Engineer: The site on this YopX protein domain-containing protein from Bacillales mixes many acidic side chains with aromatic rings. How does an antibody cover such a surface without stranding charges that water would otherwise solvate? We begin with an Fv, its heavy chain (HC) and light chain (LC) each numbered sequentially.

Target: MKNIKILKKGHVLENGSLFDETFGYGGDEYDSFIVQYDQEGTEHLFTGIIYDCYENGNLASYYVVKDGIKHGEMVQYYLNGQVKEIKYLNNNLLEGPQKE

Starting Fv: VH: DVQLQESGPSLVKPSQTLSLTCSVTGDSSTIYGLSWIRKFPGNRLEYMGYVRYKGDTYYNPSLKSRISITRDTSKNQYYLDLNSVTTEDTATYYCANKQLNYWGQGTLVTVSA VL: DIVLTQSPATLSVTPGNSVSLSCRASQSVNDNVHWYQQKSHESPRLLIKAAFSLHSGIPSRFSGSGSGTDFTLSINSVETEDFGMYFCQQQFDKESTFGGGTKLEIK

Predicted starting complex, target first:
């Protein structure tokens, strides 16, 4: 059995970002990347951890982003805090339709 | 804390230009671009295009020869012009931010002779 | 161009039961599918971002799943306020498209 490593919830909440109104999709002519907007509306490719929470504040999900592309683990939690699903993404999946 | 509101005519004749305004009030700092979407009778939604805060545009290819989306950042207003309308352009028109998480209330525009 | 096919077109449910709504893309869109609710006389409301991410303020009974071409919106224990139209939207490239919608109605 492979040891699946995911971040601790405390680390995510301390070091990650909520996907709020400062985030969106853009960065190229196809709006392909996760970006964060500055005060002048300029799009910047995001690198870091993005998370979302349930209404009660419990962590609902997180994922890792590198240069605007989901790259690494994506974790979903049930409302009770148990892990619901873990996925791993390779940024090569975002480069085009003819992937191996 | 941001509000979007569409305004403009509710009736337009065929072959005319449909012109709508989206006014942004409240905390406009959360608006980094503005999209127009329309809902046809029968509940079909169509993404029409957007303008970024910096001025870049994207237009749905099906509308590209007829559509113009512009902005006046000093007034916090965004504009839709759709040329040469037909009865098939009858729809409820919405403005929304580029991320589609803030929507205006929508305005019904009827195109009829 | 990417076509999103939503099924069923209409779904009748008794409040308290759970439902799943389907959205299928004509080609892979990775996880760039978003879900919206539109009640009568209201504007669309964002529910789910990027296939699974719950939008701020949306009740936890809503959840999303899927990737590639097949996506699902699930509503656990439907409440009377949940009736209305549900749309999926893809934003894989700048050519954004919506699905045809699913009407959720009281049984």
């Amino acid at each position: 059995m492979k040891n699946i490593k995911i971040l601790k919830k405390g680390h995510v909440l301390e070091n990650g970002s909520l996907f709020d109104e400062t985030f969106g999709y853009g960065g190229d002519e196809y709006d392909s990347f996760i970006v964060q907007y500055d005060q002048e509306g300029t799009e910047h490719l995001f690198t870091g951890i993005i998370y979302d929470c349930y209404e009660n504040g419990n962590l609902a999900s997180y994922y890792v982003v590198k240069d605007g592309i989901k790259h690494g683990e994506m974790v979903q939690y049930y409302l009770n805090g148990q892990v619901k699903e873990i996925k791993y993404l390779n940024n090569n999946l975002l480069e085009g339709p003819q992937k191996e | 804390d941001v509000q979007l509101q569409e305004s403009g005519p509710s009736l337009v004749k065929p072959s005319q230009t449909l012109s709508l305004t989206c006014s942004v009030t409240g905390d406009s700092s959360t608006i980094y671009g503005l999209s127009w979407i329309r809902k046809f009778p029968g509940n079909r939604l169509e993404y029409m295009g957007y303008v970024r805060y910096k001025g870049d545009t994207y237009y749905n290819p099906s509308l590209k020869s007829r559509i113009s989306i512009t902005r006046d950042t000093s007034k916090n207003q965004y504009y839709l012009d759709l040329n040469s309308v037909t009865t098939e352009d009858t729809a409820t028109y919405y403005c929304a931010n580029k991320q589609l998480n803030y929507w205006g209330q929508g305005t019904l525009v009827t195109v009829s002779a | 161009d990417i076509v999103l096919t939503q099924s069923p077109a209409t779904l009748s449910v008794t409040p308290g039961n759970s439902v799943s709504l389907s959205c299928r893309a004509s080609q892979s869109v990775n996880d760039n599918v978003h879900w919206y609710q539109q009640k009568s006389h209201e504007s669309p409301r964002l529910l789910i971002k990027a296939a699974f991410s719950l939008h701020s303020g949306i009740p936890s009974r809503f959840s999303g799943s899927g990737s590639g071409t097949d996506f699902t919106l699930s509503i656990n224990s439907v409440e009377t306020e949940d009736f209305g139209m549900y749309f999926c939207q893809q934003q894989f490239d700048k050519e954004s498209t919506f699905g045809g919608g699913t009407k959720l109605e009281i049984k």

Analyst: That depends on each side chain's surroundings. All structures and binding effects here are computed estimates that experiments would have to confirm. Each mutant is compared with the template, the best design so far.

Engineer: Evaluate HC R52H, in CDR-H2: is it predicted to bind better, worse or equivalently?

Analyst: Worse. HC Arg52 forms salt bridges with target Asp31 and Glu43, whereas the histidine mutant cannot be placed reliably. Histidine is shorter and mostly uncharged, so it probably serves these carboxylates poorly.

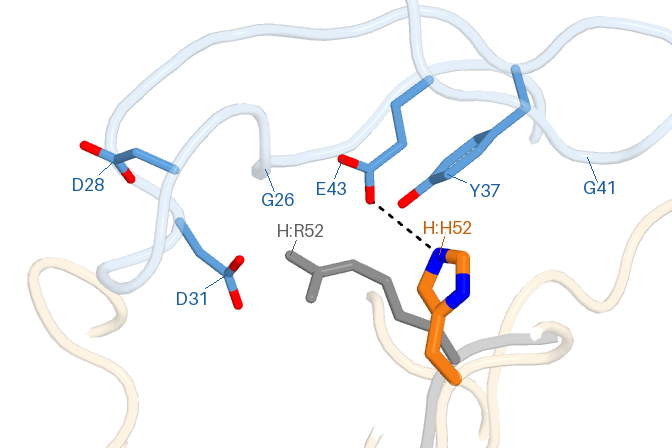
HC R52H near target Asp31 and Glu43, with the old side chain gray, the new one orange and target residues blue. Throughout, dashed lines are the polar contacts of just the one model drawn; some don't hold up in repeat predictions, and the text doesn't count them.

Engineer: State whether HC Q99Y in CDR-H3, together with LC D93Y in CDR-L3, looks favourable or unfavourable.

Analyst: Strongly unfavourable, by prediction. HC Gln99 hydrogen-bonds to the backbone of target Glu21 and Phe23, and LC Asp93 rests against target Tyr30. The mutant's binding geometry is uncertain, and the blame cannot be assigned to either substitution.

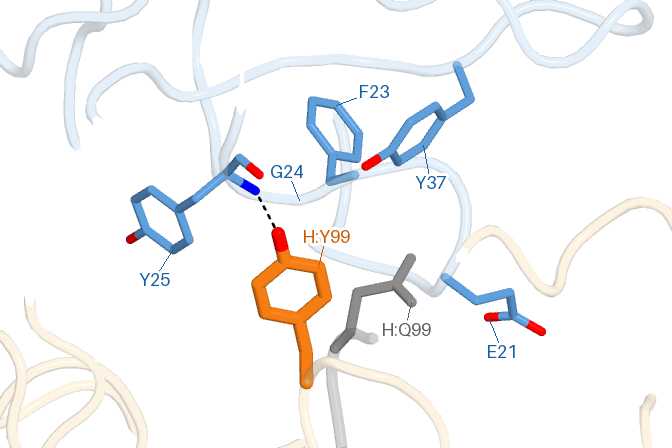
HC Q99Y near target Glu21, Phe23 and Tyr37.

Engineer: If HC R52N were the only difference from the template, would predicted binding remain the same?

Analyst: No, it would fall sharply, and the model offers no dependable placement. Asparagine can hydrogen-bond, but it lacks the charge and reach that arginine brings to target Asp31 and Glu43, which likely explains the loss.

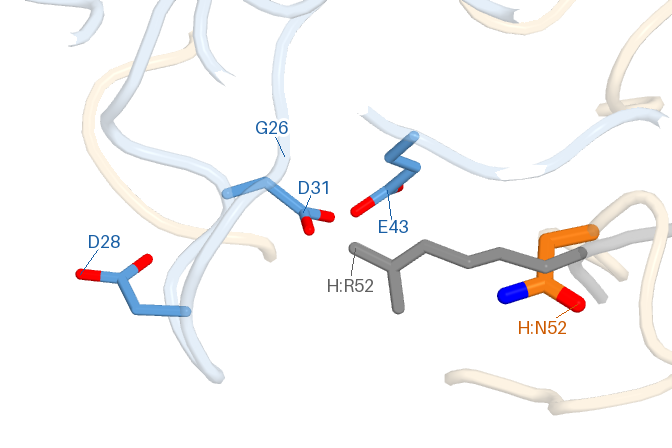
HC R52N near target Asp31 and Glu43.

Engineer: Evaluate LC D31Y, in CDR-L1: better, worse or equivalent?

Analyst: A worse binder is predicted. LC Asp31 forms a salt bridge with target Lys70, which tyrosine cannot replace. That may contribute, but the mutant's position is too uncertain to show how the ring fits.

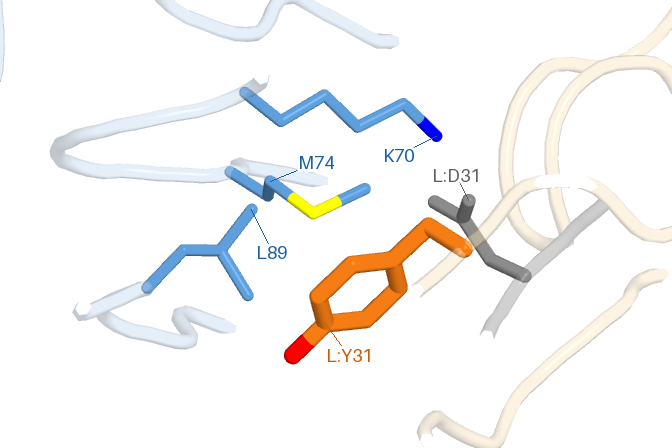
LC D31Y near target Lys70, Met74 and Leu89.

Engineer: State whether LC L54I, in CDR-L2, is favourable or unfavourable.

Analyst: Favourable in the model, so it enters the template. Both isomers lie against target Tyr54. Elsewhere, LC Asn30 gains a hydrogen bond to the backbone of target Asn92, while LC His34 leaves target Tyr25 and LC Asp93 leaves target Tyr30. Isoleucine's earlier branching may reseat the loop, but the contacts give no clear explanation.

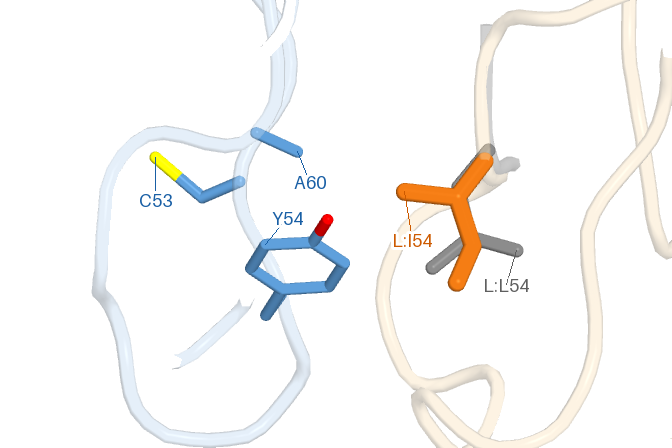
LC L54I near target Cys53, Tyr54 and Ala60.

Engineer: If LC N30D, in CDR-L1, were the only change, would binding remain the same?

Analyst: Yes, it is expected to stay about the same, and the template keeps asparagine. LC Asn30 bonds to the backbone of target Asn92 and touches target Glu95; aspartate makes no lasting contact. Those interactions seem dispensable.

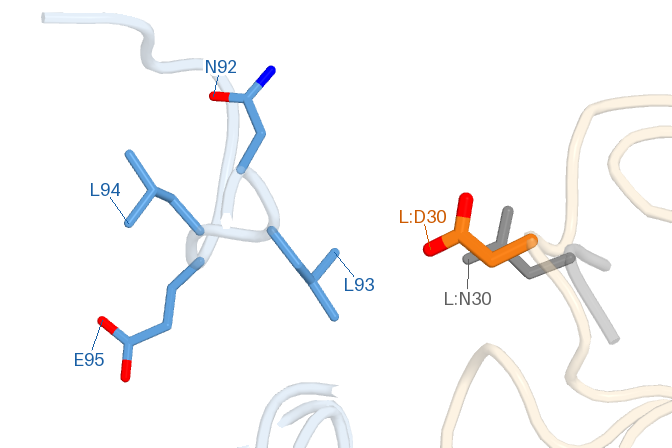
LC N30D near target Asn92 and Glu95.

Engineer: Evaluate HC Y50R, in CDR-H2: better, worse or equivalent?

Analyst: A better predicted binder, and the new template. In the previous one, tyrosine only grazes target Asp31. Arginine forms a salt bridge with it and hydrogen-bonds to the backbone of target Glu29. HC Arg52 also reaches the backbone of target Asp28, HC Lys98 pairs with target Glu43, and HC Tyr58 meets target Tyr30. Extra positive charge plausibly suits this acidic loop.

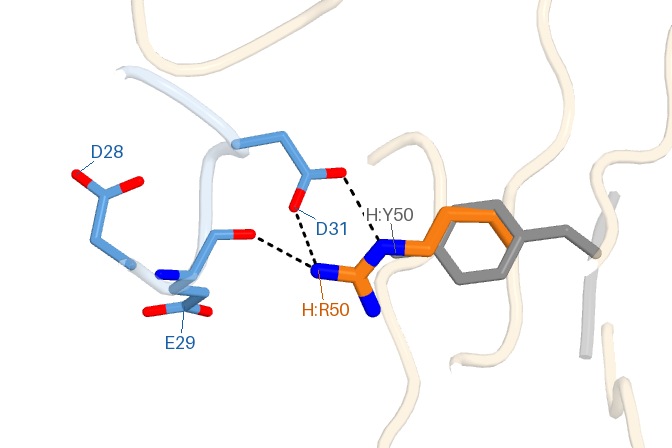
HC Y50R near target Asp28, Glu29 and Asp31.

Engineer: State whether HC K54N, in the same CDR, is favourable or unfavourable.

Analyst: Neither; it looks neutral in the prediction, so lysine stays. HC Lys54 bonds to the backbone of target Glu40 and touches target Thr42, while asparagine holds no persistent contact. Water may replace those interactions at little cost.

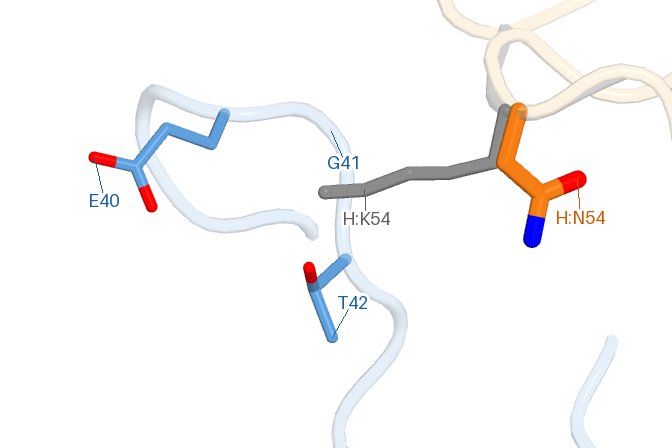
HC K54N near target Glu40, Gly41 and Thr42.

Engineer: If HC R52K were the only difference, would binding remain the same?

Analyst: Yes, roughly, as modelled, and arginine is retained. Lysine loses the hydrogen bond to the backbone of target Asp28 but preserves the salt bridges with target Asp31 and Glu43. Set beside histidine and asparagine, this suggests that a long, positive side chain is what matters.

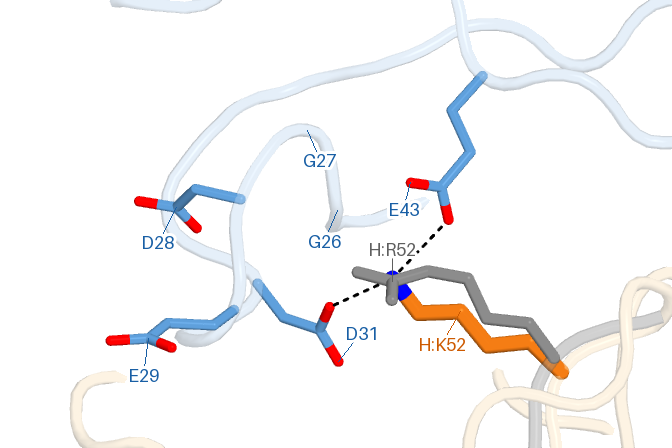
HC R52K near target Asp28, Asp31 and Glu43.

Engineer: Evaluate HC N101F, in CDR-H3: better, worse or equivalent?

Analyst: Better by prediction, and it is carried forward. Asparagine has no stable partner on the target, whereas phenylalanine lies against target Phe19, Asp20 and Glu21. Covering that surface apparently outweighs losing the HC Arg50 bond to target Glu29 and the HC Tyr58 contact with target Tyr30. Even an acidic loop offers carbon atoms for a ring to rest on.

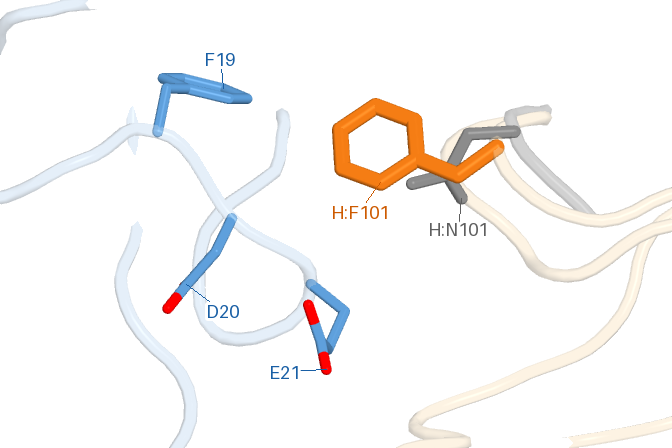
HC N101F near target Phe19, Asp20 and Glu21.

Engineer: State whether HC Y32W, in CDR-H1, is favourable or unfavourable.

Analyst: Neither; the computed effect is neutral, so tyrosine remains. Tryptophan keeps the contacts with target Tyr37 and Gly41 and adds Gln39. HC Arg50 regains target Glu29 and HC Tyr102 engages target Glu21, but HC Phe101 loses target Asp20. Either ring seems adequate.

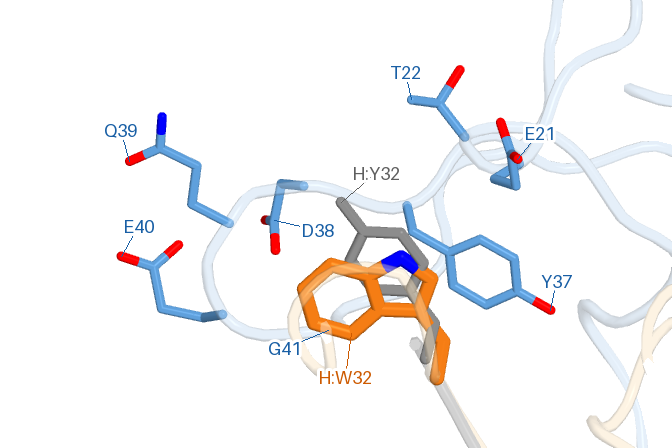
HC Y32W near target Tyr37, Gln39 and Gly41.

Engineer: If LC S53R, in CDR-L2, were the only change, would binding remain the same?

Analyst: No, a large decrease is predicted. Serine merely brushes target Asp52, Ser61 and Tyr63. Arginine forms a salt bridge with target Asp52, hydrogen-bonds to Tyr25 and Tyr63, and touches Phe19. However, HC Arg52 and Lys98 lose interactions with target Glu43, and HC Lys54 loses its bond to target Glu40. The added bulk may shift the whole Fv, gaining local contacts at the heavy chain's expense.

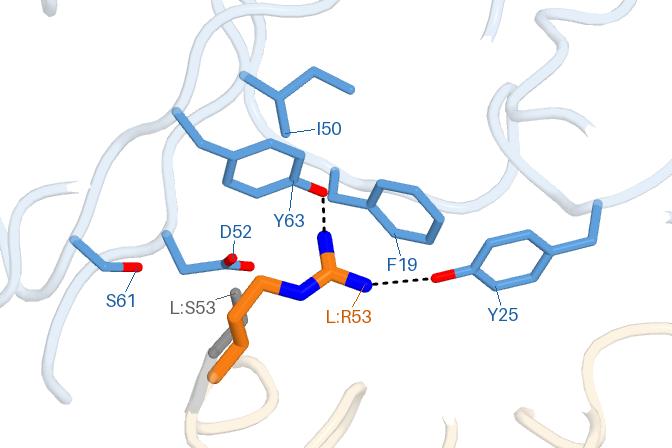
LC S53R near target Phe19, Tyr25, Asp52 and Tyr63.

Engineer: Evaluate LC D31W: better, worse or equivalent?

Analyst: Equivalent in the model, so aspartate stays. Tryptophan gives up the salt bridge with target Lys70 but spreads over Lys70, Met74 and Leu89, while HC Lys54 gains a bond to target Thr42. Nonpolar contact may compensate, so the charge is not essential. Why tyrosine fares worse, on an earlier template, is unclear.

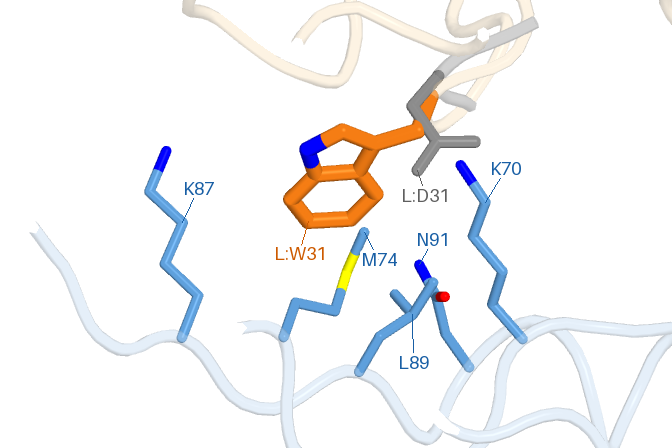
LC D31W near target Lys70, Met74 and Leu89.

Engineer: State whether LC F52N, in CDR-L2, is favourable or unfavourable.

Analyst: It is predicted to be unfavourable. Phenylalanine covers target Ser61, Tyr63, Met74 and Gln76, and asparagine retains only Gln76. HC Tyr102 gains a bond to target Glu21, and HC Lys54 loses one to target Glu40. A small amide probably leaves too much of this partly hydrophobic strand surface uncovered.

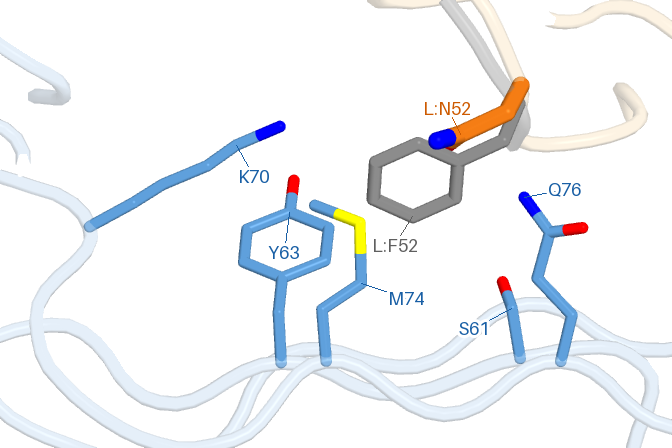
LC F52N near target Ser61, Tyr63, Met74 and Gln76.

Engineer: If HC Q99W were the only difference, would binding remain the same?

Analyst: No, it is expected to decrease. Tryptophan keeps glutamine's bond to the backbone of target Phe23 and contacts Phe23, Gly24 and Tyr37, but drops the backbone bond to Glu21. HC Tyr32 and Tyr102 gain contacts, while HC Arg52 and Lys54 lose some. A slender amide seems to fit this backbone better than a bulky ring, consistent with the double mutant containing HC Q99Y.

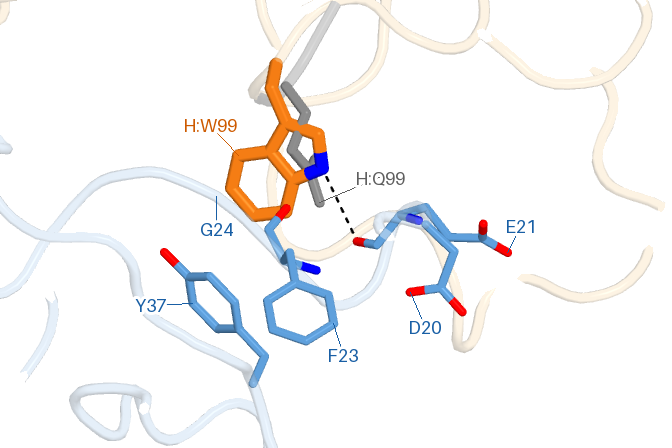
HC Q99W near target Glu21, Phe23, Gly24 and Tyr37.

Engineer: Evaluate HC T30R in CDR-H1, combined with the reversion HC R50Y: better, worse or equivalent?

Analyst: A better binder is predicted, and both enter the template. HC Thr30 simply touches target Glu21, whereas arginine adds a salt bridge. At HC position 50, tyrosine trades the salt bridge with target Asp31 for a hydrogen bond. HC Tyr32 gains target Thr22 and HC Tyr102 bonds to target Glu21, though HC Arg52, Lys54 and Lys98 lose or exchange hydrogen bonds. Positive charge may be better distributed this way, but neither substitution can take the credit alone.

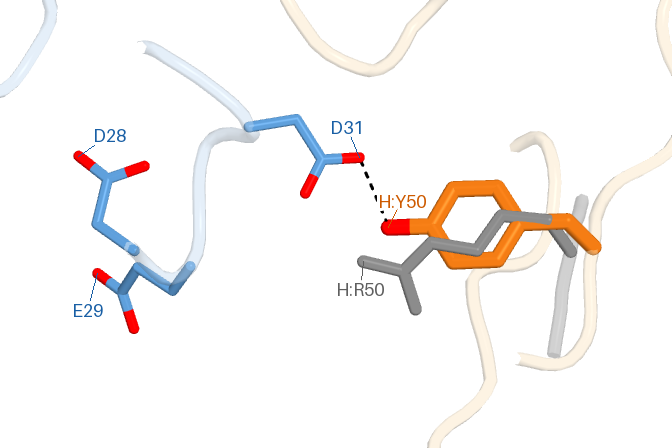
HC R50Y near target Asp28, Glu29 and Asp31.

Engineer: State whether HC K54N is favourable or unfavourable on this template.

Analyst: Neither; the prediction is again neutral, and lysine stays. Here it touches and hydrogen-bonds to target Thr42, while asparagine makes no sustained contact. The same result in both backgrounds suggests that this lysine contributes little.

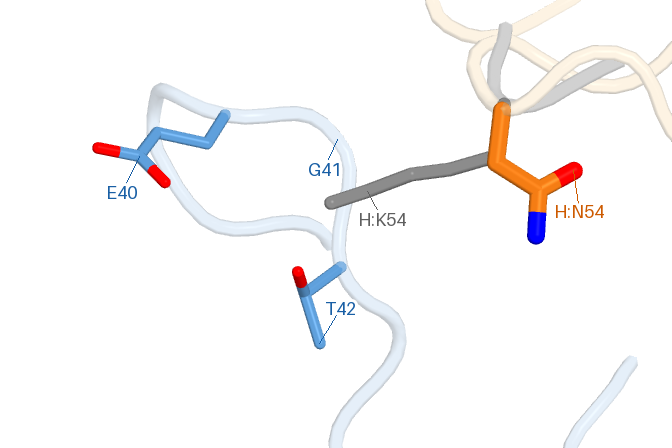
HC K54N near target Glu40, Gly41 and Thr42.

Engineer: Which design comes out best overall?

Analyst: The one carrying HC T30R, HC N101F and LC L54I, with HC Tyr50 restored. Its interface is modelled with confidence, and it is predicted to bind far better than the starting Fv.

Final Fv: VH: DVQLQESGPSLVKPSQTLSLTCSVTGDSSRIYGLSWIRKFPGNRLEYMGYVRYKGDTYYNPSLKSRISITRDTSKNQYYLDLNSVTTEDTATYYCANKQLFYWGQGTLVTVSA VL: DIVLTQSPATLSVTPGNSVSLSCRASQSVNDNVHWYQQKSHESPRLLIKAAFSIHSGIPSRFSGSGSGTDFTLSINSVETEDFGMYFCQQQFDKESTFGGGTKLEIK

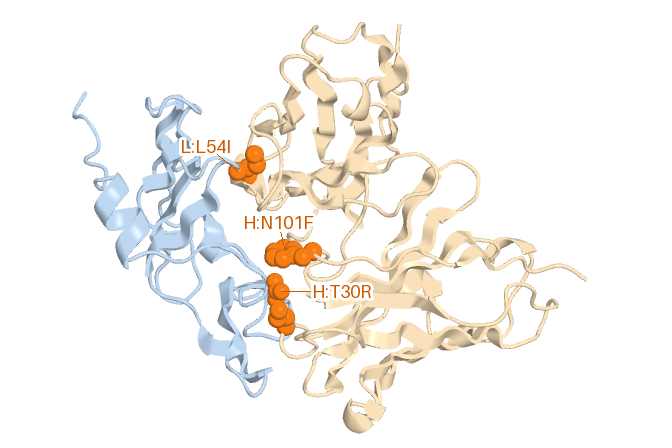
The final complex, with the target pale blue, the binder pale orange and side chains that differ from the start as orange spheres.

Engineer: So what does this target want from a binder?

Analyst: The predictions favour positive charge placed against particular carboxylates. HC position 52 needs arginine or lysine for target Asp31 and Glu43. In the final model, HC Lys98 also pairs with target Asp31, LC Lys49 with target Asp52, and HC Arg30 with target Glu21, although these are not examined individually.

They also favour nonpolar cover: HC Phe101 over target Phe19 to Glu21, LC Phe52 over target Tyr63 and Met74, and LC Ile54 against target Tyr54. HC Gln99 suits the backbone of target Glu21 and Phe23. HC position 32 accepts tyrosine or tryptophan, and HC Lys54 and LC Asn30 appear replaceable.

The models argue against short, neutral residues at HC position 52, a small amide at LC position 52, tyrosine at LC position 31, and bulky rings at HC position 99. They also disfavour arginine at LC position 53, where even an added salt bridge comes with a much poorer predicted binder.